Interface replacements in an antibody Fv designed against a PRD domain

The starting design was an antibody Fv modelled across the helices and adjoining loops of a PRD domain-containing protein from Enterobacterales, possibly a single domain of it.

Target: MEQRLQILASANLISAEVHQGMLKVVNKLEQQWGLVIRNSQGQMAITHMANALMRCARGEPVAAMDNELFSEVVESELFERLQMINNDLLSEFSIQIPESEKTYLLSNLYALHLAQAD

Starting Fv: VH: EVQLVQSGAEVKKPGSSVKVSCKASGYPLRRGKYSWVRQAPGQGLEWMGEIIPVFKTTYYAQKFQGRVTITADESTSTAYMELSSLRSEDTAVYYCARKDTIRPRTPDYWGQGTLVTVSS VL: NFMLTQPHSVSESPGKTVTISCTRSSGSIGSNYVQWYQQRPGSAPTTVIYRNSERPSGVPDRFSGSIDSSSNSASLTISGLKTEDEADYYCQSFDGELLTTVFGGGTKLTVL

The predicted pose of the binder on its target:
């Protein structure tokens, strides 16, 4: 996890600010939210979030996820929990994240929960 | 209420492949996580792998990596498990099980099982 | 990766209480939820406990589940044993590093 973020920072693919904030995100997910993230799904979620923050910092957000796919995330009983987690993680950054990017951030948190059998 | 109906029993020769189906009725396939578990005669339950159709992600037990392929067809609400290079040790009852992804704090439900016999 | 170890068999008389253990070999039992399945001969497994201690609708309250961090184990307890409880019982948990499911070896419960 942390080594991957260091590689991205060393390659100038993420800023020092995003790197430091993402280390706090990793700690929050494990220590405050109790998620098991030291796996392939967690690494993908962390890497995606770091890249999404960099896109938004450049003013280049991606379009929202397909509505039919995202509706499965919204309709889950987990959705309010996913929103609470996502808001807490984003609170580590001054970068503004538009709703279009949040669809992917929330979906990655959902996929992480589904992979853990609860 | 979800019902999982599996395909019928099969007799296979060593070296061939088998593809077992699991039809989910009552809910869209994309609202479930589907696992495949087998049980050899007189033996315990052995997890083979799973699929999360909404994200098209699969996870496999290391023992079956390279021999098992788990897929889903949303248009027919059917999950599939294909096991290749069959051996006599693959003789077992193969179960599918479903976890509700919309209401994840509910128990899993199991299909009736499919007997696959591998004999020469 | 870890193993879940169960006793091979247990037996007890009708009306009594039995406890089936499920010991995790490495990492904490509390890291992931534990499920318990009942399997009668010739039938598919059915869930009797999920999320460590929760009962599905239709499962009698004489079935209970718990975890114990000091012994690194989960337990299924069946009180007021009935002859219909005679079955194989499996614990199951999740390996969060491999994203794989782990079953215990199973326990044959005999009610005499």
């Amino acid at each position: 996890m942390e080594q991957r973020l260091q590689i991205l920072a060393s390659a100038n693919l993420i800023s020092a600010e995003v790197h430091q904030g993402m280390l706090k995100v990793v700690n929050k997910l494990e220590q405050q939210w109790g998620l098991v993230i030291r796996n392939s799904q967690g690494q993908m979620a962390i890497t995606h979030m770091a890249n999404a923050l960099m896109r938004c910092a450049r003013g280049e957000p991606v379009a929202a996820m397909d509505n039919e796919l995202f509706s499965e995330v919204v309709e889950s009983e987990l959705f309010e929990r996913l929103q609470m987690i996502n808001n807490d993680l984003l609170s580590e950054f001054s970068i503004q994240i538009p709703e279009s990017e949040k669809t992917y951030l929330l979906s990655n948190l959902y996929a992480l929960h589904l992979a853990q059998a609860d | 209420e979800v019902q999982l109906v599996q395909s019928g029993a099969e007799v296979k020769k060593p070296g061939s492949s088998v593809k077992v189906s699991c039809k989910a009725s009552g809910y869209p396939l994309r609202r479930g996580k589907y696992s495949w578990v087998r049980q050899a005669p007189g033996q315990g339950l052995e997890w083979m792998g799973e699929i999360i159709p909404v994200f098209k992600t699969t996870y496999y037990a290391q023992k079956f990596q390279g021999r098992v392929t788990i897929t889903a067809d949303e248009s027919t609400s059917t999950a599939y498990m294909e096991l290749s290079s069959l051996r006599s040790e693959d003789t077992a009852v193969y179960y599918c099980a479903r976890k509700d992804t919309i209401r994840p704090r509910t128990p899993d439900y199991w299909g009736q099982g499919t007997l696959v016999t591998v004999s020469s | 990766n870890f193993m879940l170890t169960q006793p091979h068999s247990v037996s007890e008389s009708p009306g009594k209480t039995v406890t089936i253990s499920c010991t995790r070999s490495s990492g904490s039992i509390g890291s992931n939820y534990v499920q318990w399945y009942q399997q009668r001969p010739g039938s598919a497994p059915t869930t009797v406990i999920y999320r460590n201690s929760e009962r599905p609708s239709g499962v009698p309250d004489r079935f209970s589940g718990s975890i114990d961090s000091s012994s690194n184990s989960a337990s299924l307890t069946i009180s007021g044993l009935k002859t219909e409880d005679e079955a194989d019982y499996y614990c199951q948990s999740f390996d969060g590093e491999l994203l794989t499911t782990v079953f215990g070896g199973g326990t044959k419960l005999t009610v005499l």

Numbering runs sequentially along each chain. Antibody residues carry a VH or VL label, and unlabelled residues belong to the target. All structures were computed, and each effect on binding reflects a prediction model's assessment of the interface rather than a measurement.

VH Arg30 and VH Arg31 formed salt bridges with Glu72, CDR-H2 covered the helix around Tyr110 and Leu114, and CDR-H3 ran along Glu75 to Leu78. VL met the Asn39 loop and the target's C-terminal end.

The first step paired VL G96S+E97D. The backbone of VL Gly96 had hydrogen-bonded to Asn39, while VL Glu97 only grazed Arg38 and Asn39. The variant ranked far below the start, which remained the baseline. No reliable binding mode emerged. The loop may need glycine's flexibility, though the two replacements were not separated.

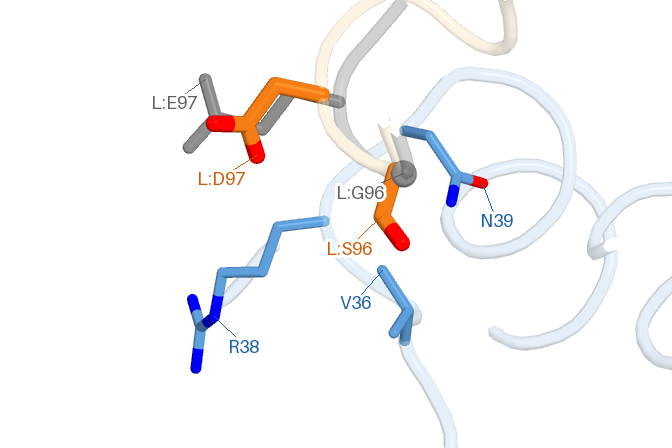
VL G96S+E97D overlaid on the baseline pose near Val36, Arg38 and Asn39, with old side chains gray, new ones orange and target residues blue. Dashes in these pictures mark polar contacts in a single prediction; the text follows the consensus of the predictions, so the two can differ.

Next came VH Y59E + VL Y33K. VH Tyr59 had hydrogen-bonded to Gln41 and rested against Ala115, and VL Tyr33 lay against Asp118. The calculation strongly disfavored the pair and could not place the Fv with confidence. Trading two aromatic rings for flexible, charged groups may have removed useful packing.

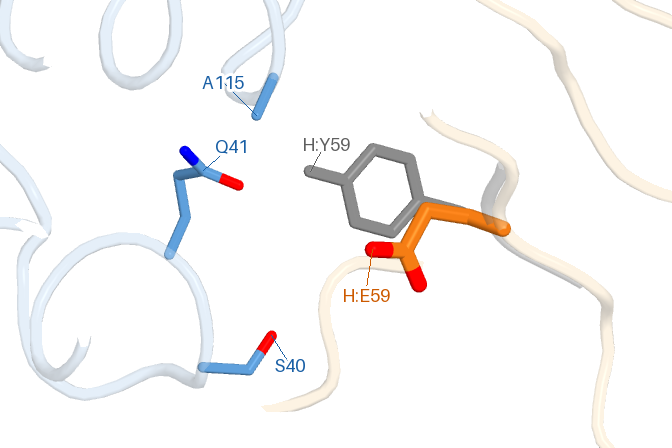
VH Y59E overlaid on the baseline pose beside Ser40, Gln41 and Ala115.

In VH R31H + VL L99H, the outgoing arginine had formed salt bridges with Glu72 and Glu75, and the leucine had touched Asn39. This variant was predicted to bind far worse, and its pose was uncertain. Histidine is shorter than arginine and mostly neutral, so weaker charge pairing is one plausible cause.

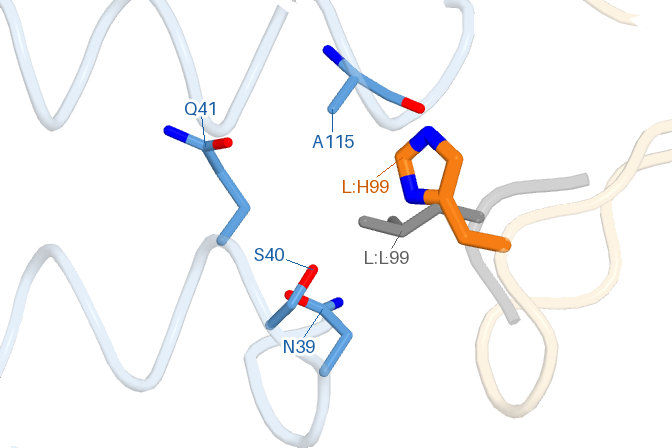
VL L99H overlaid on the baseline pose near Asn39, Gln41 and Ala115.

VH P104H + VL F94M replaced a proline against Leu78 and a phenylalanine spanning Ala115, Gln116 and Ala117. It ranked higher and became the baseline. VH His104 kept the Leu78 contact, and VL Met94 kept Ala115 and Gln116. VH Lys99 and VL Gln35 now reached Asp118, while VH Thr101 lost a backbone hydrogen bond to Ser76. The target's tail may have settled better between the chains, through either replacement or both.

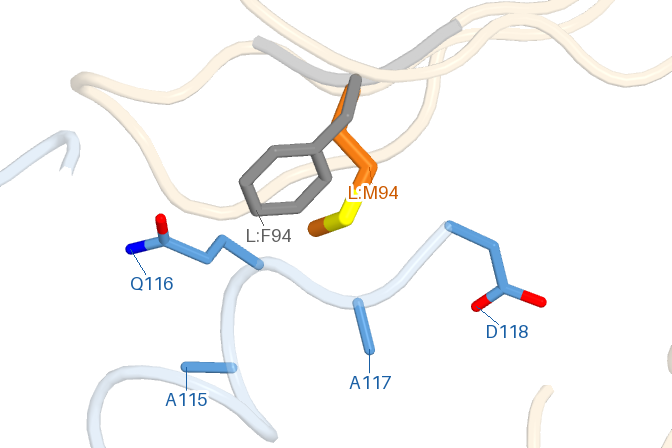
VL F94M beside target residues Ala115 to Asp118.

VH V54L altered a valine that touched Glu72. It was predicted to stabilize the complex and was carried forward. Leucine retained Glu72 and also reached Leu69 and Tyr110, suggesting that its extra length filled a partly hydrophobic gap between two target helices.

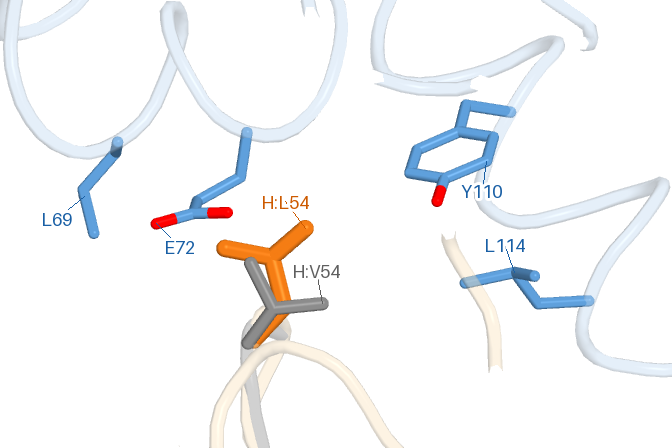
VH V54L among Leu69, Glu72, Tyr110 and Leu114.

VL Y33K was then tried alone, replacing the ring against Asp118. The ranking was essentially unchanged, so the baseline kept tyrosine. Lysine preserved the contact and added a backbone hydrogen bond to Asp118, but VL Arg51 lost its packing there, perhaps an even trade. This pointed to VH Y59E as the likelier problem in the earlier pair, although the baseline had since changed.

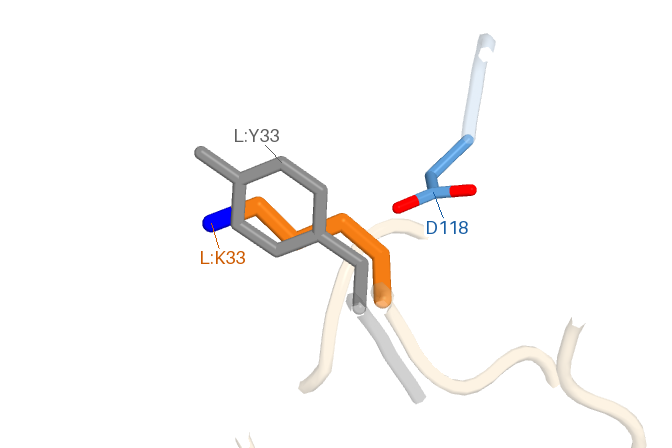
VL Y33K next to Asp118.

VL S93V+M94R changed a serine with no persistent target contact and the methionine against Ala115 and Gln116. The calculation favored it, and both replacements joined the baseline. VL Arg94 hydrogen-bonded to the Ala115 backbone and lay against Gln116 and Asp118, while VL Val93 still had no lasting contact. VL Leu99 gained Gln116, and VL Arg51 lost its packing with Asp118. A positive hydrogen-bond donor plausibly suits a helix end followed by an acidic tail, but the valine could have helped indirectly.

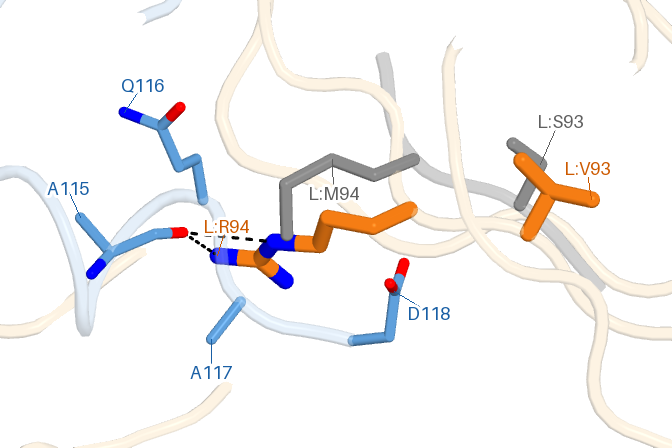
VL S93V+M94R with target residues Ala115 to Asp118.

VH Y59K + VL E97R replaced the tyrosine at Gln41 and Ala115, along with a glutamate that skimmed Val36, Arg38 and Asn39. The pair was expected to reduce affinity sharply, and no dependable pose was found. Losing the tyrosine again may have been responsible, as may putting a positive charge near Arg38.

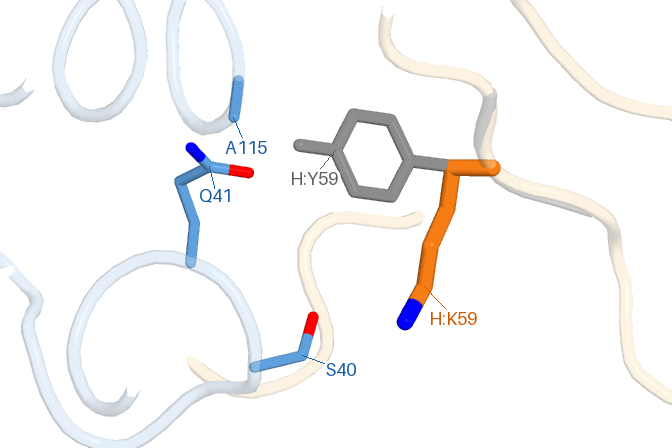
VH Y59K overlaid on the baseline pose beside Ser40, Gln41 and Ala115.

Before VH H104N + VL L99S, the histidine touched Leu78 and the leucine contacted Asn39, Gln41, Ala115 and Gln116. This step ranked lower. VH Asn104 exchanged the Leu78 packing for a backbone hydrogen bond to Glu77, and VL Ser99 merely brushed Ala115. The smaller polar side chains probably buried too little surface.

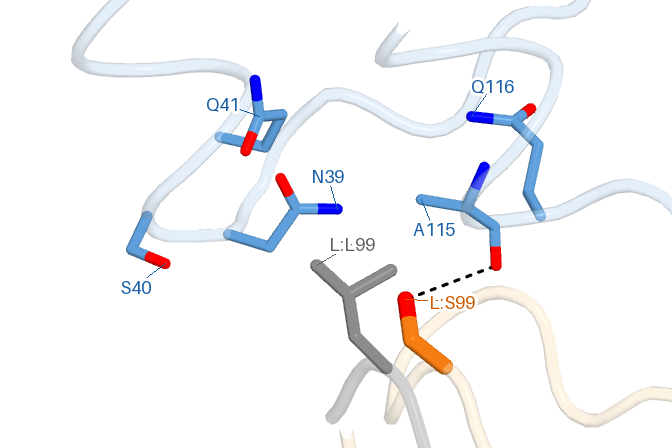
VL L99S near Asn39, Gln41, Ala115 and Gln116.

VL R94L+G96L replaced the arginine bonded to the Ala115 backbone and the glycine bonded to Asn39. It was predicted to destabilize the complex greatly. The leucines ended up in faint contact with Glu77 and Leu78, respectively, while VH His104 lost Leu78 and VL Leu99 lost Gln116. The Fv had apparently shifted, perhaps because CDR-L3 had lost its polar anchors.

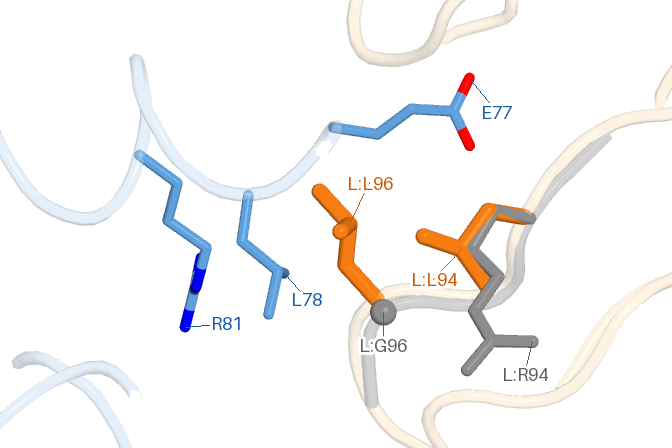
VL R94L+G96L near Glu77, Leu78 and Arg81, with the baseline Fv overlaid on the variant's pose.

VH E50W+F55W involved a glutamate that scarcely reached Ala115 and a phenylalanine seated on Ser107, Tyr110 and Ala111. It ranked far lower. Yet VH Trp50 packed against Ala115, VH Trp55 added Met65, Leu69 and Val73, and new hydrogen bonds appeared elsewhere. VH Tyr59 gave up Gln41 and Ala115 for a bond to Ser40. The added bulk may have displaced it, but the contacts do not clearly explain so large a drop.

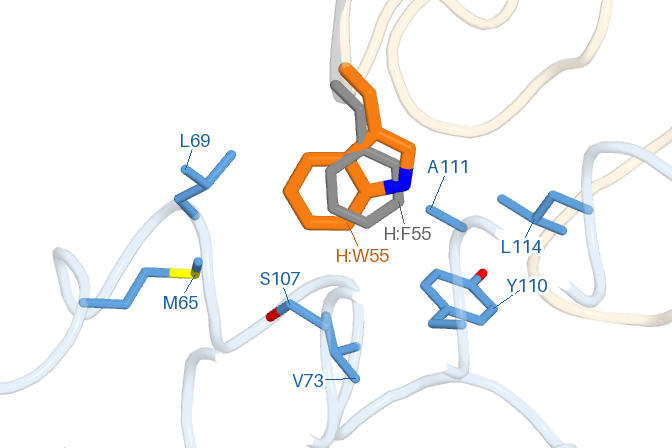
VH F55W among Met65, Leu69, Val73, Ser107, Tyr110 and Ala111.

VH R103K exchanged an arginine lying against Glu77. Predicted binding stayed about level, and the baseline was retained. Lysine made the same contact, and VL Gln35 picked up Asp118. Either long, positive side chain seemed adequate beside this glutamate.

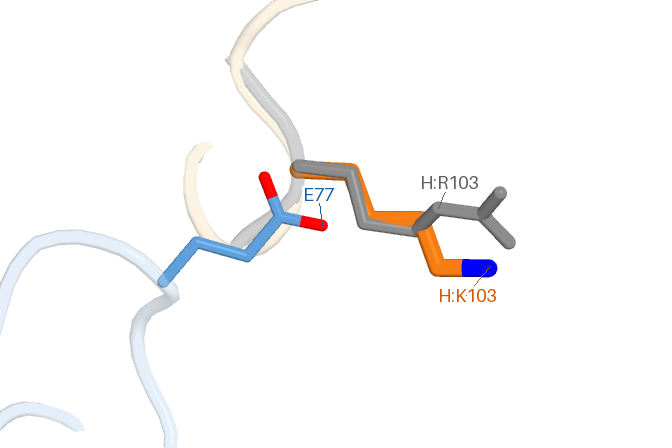
VH R103K next to Glu77.

VH F55Y + VL L99N revisited the phenylalanine on the Tyr110 helix and the leucine between Asn39 and Gln116. The calculation disfavored it. VH Tyr55 added hydrogen bonds to Ser107 and contact with Leu114, and VH Ile52 reached Ala115, but VL Asn99 kept only Ala115. Lost leucine packing would fit the earlier serine result, although burying the tyrosine hydroxyl could also have carried a cost.

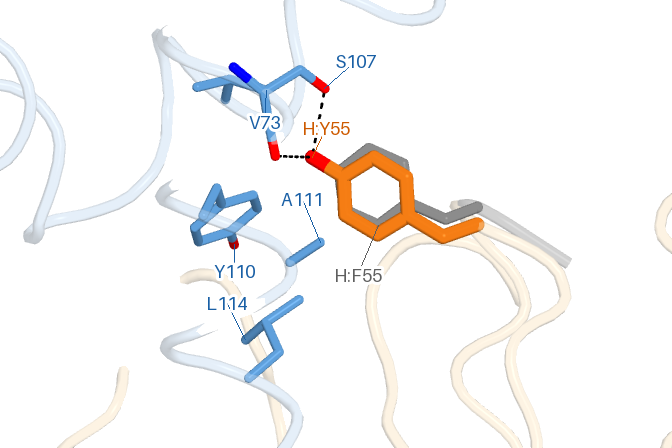
VH F55Y beside Ser107, Tyr110, Ala111 and Leu114.

VH R31K+R103P replaced the arginine bridging Glu72 and Glu75 and the one against Glu77. The variant was predicted to bind worse. VH Lys31 paired only with Glu72, and VH Pro103 touched Leu78. VH Ile102 moved its packing from Glu75 and Ser76 to Glu77, and VH Thr101 lost its backbone bond to Tyr110. Lysine's shorter reach or a proline-bent loop may have outweighed new contacts at Leu114 and Asp118.

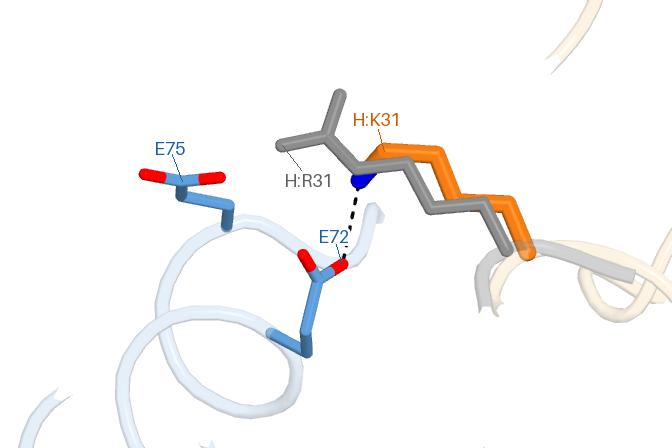
VH R31K with Glu72 and Glu75.

VH I52V + VL R94Y changed an isoleucine against Leu114 and the arginine at Ala115, Gln116 and Asp118. It ranked far below the baseline, with no trustworthy pose to inspect. Reduced hydrophobic reach, loss of the positive charge by the tail, or both could account for that.

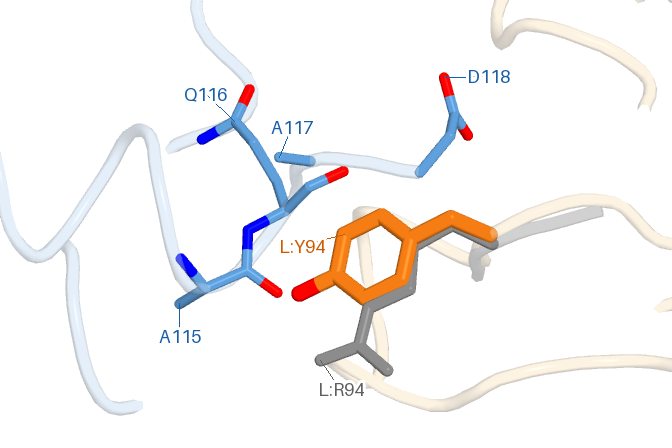
VL R94Y overlaid on the baseline pose beside Ala115 to Asp118.

The best design overall carried VH V54L+P104H and VL S93V+F94R. It ranked far above the start and had a confidently predicted interface.

Its sequence: VH: EVQLVQSGAEVKKPGSSVKVSCKASGYPLRRGKYSWVRQAPGQGLEWMGEIIPLFKTTYYAQKFQGRVTITADESTSTAYMELSSLRSEDTAVYYCARKDTIRHRTPDYWGQGTLVTVSS VL: NFMLTQPHSVSESPGKTVTISCTRSSGSIGSNYVQWYQQRPGSAPTTVIYRNSERPSGVPDRFSGSIDSSSNSASLTISGLKTEDEADYYCQVRDGELLTTVFGGGTKLTVL

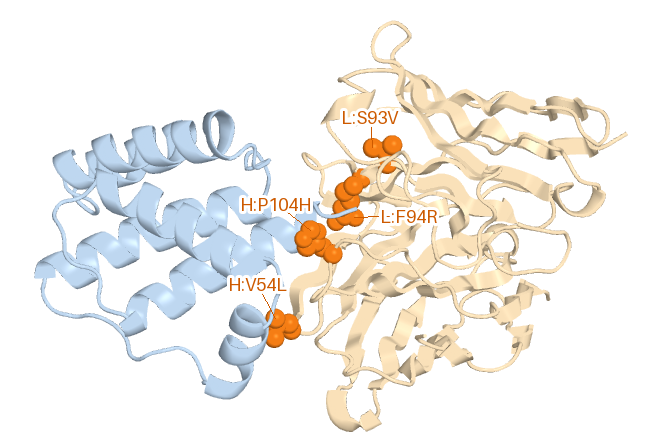
The whole final complex, with the target pale blue, the Fv pale orange and side chains that differ from the start as orange spheres.

For this target, the predictions favored a fitted hydrophobic center flanked by positive charge. VH Ile52, VH Leu54 and VH Phe55 covered the surface around Tyr110 and Leu114, with the leucine the only gain isolated by a single replacement. VH Arg30 and VH Arg31 met the Glu72 and Glu75 patch, VH 103 accepted arginine or lysine at Glu77, and VL Arg94 engaged the helix end and tail. The preferred design also had VH His104 on Leu78, VH Tyr59 at Gln41, and VL Gly96 and VL Leu99 by Asn39.

The calculations argued against charged residues at VH 59, polar ones at VL 99, larger ones at VL 96, tryptophans at both VH 50 and VH 55, and giving up arginine at VH 31 or VL 94. These cautions all came from paired replacements, so each position's share remained uncertain.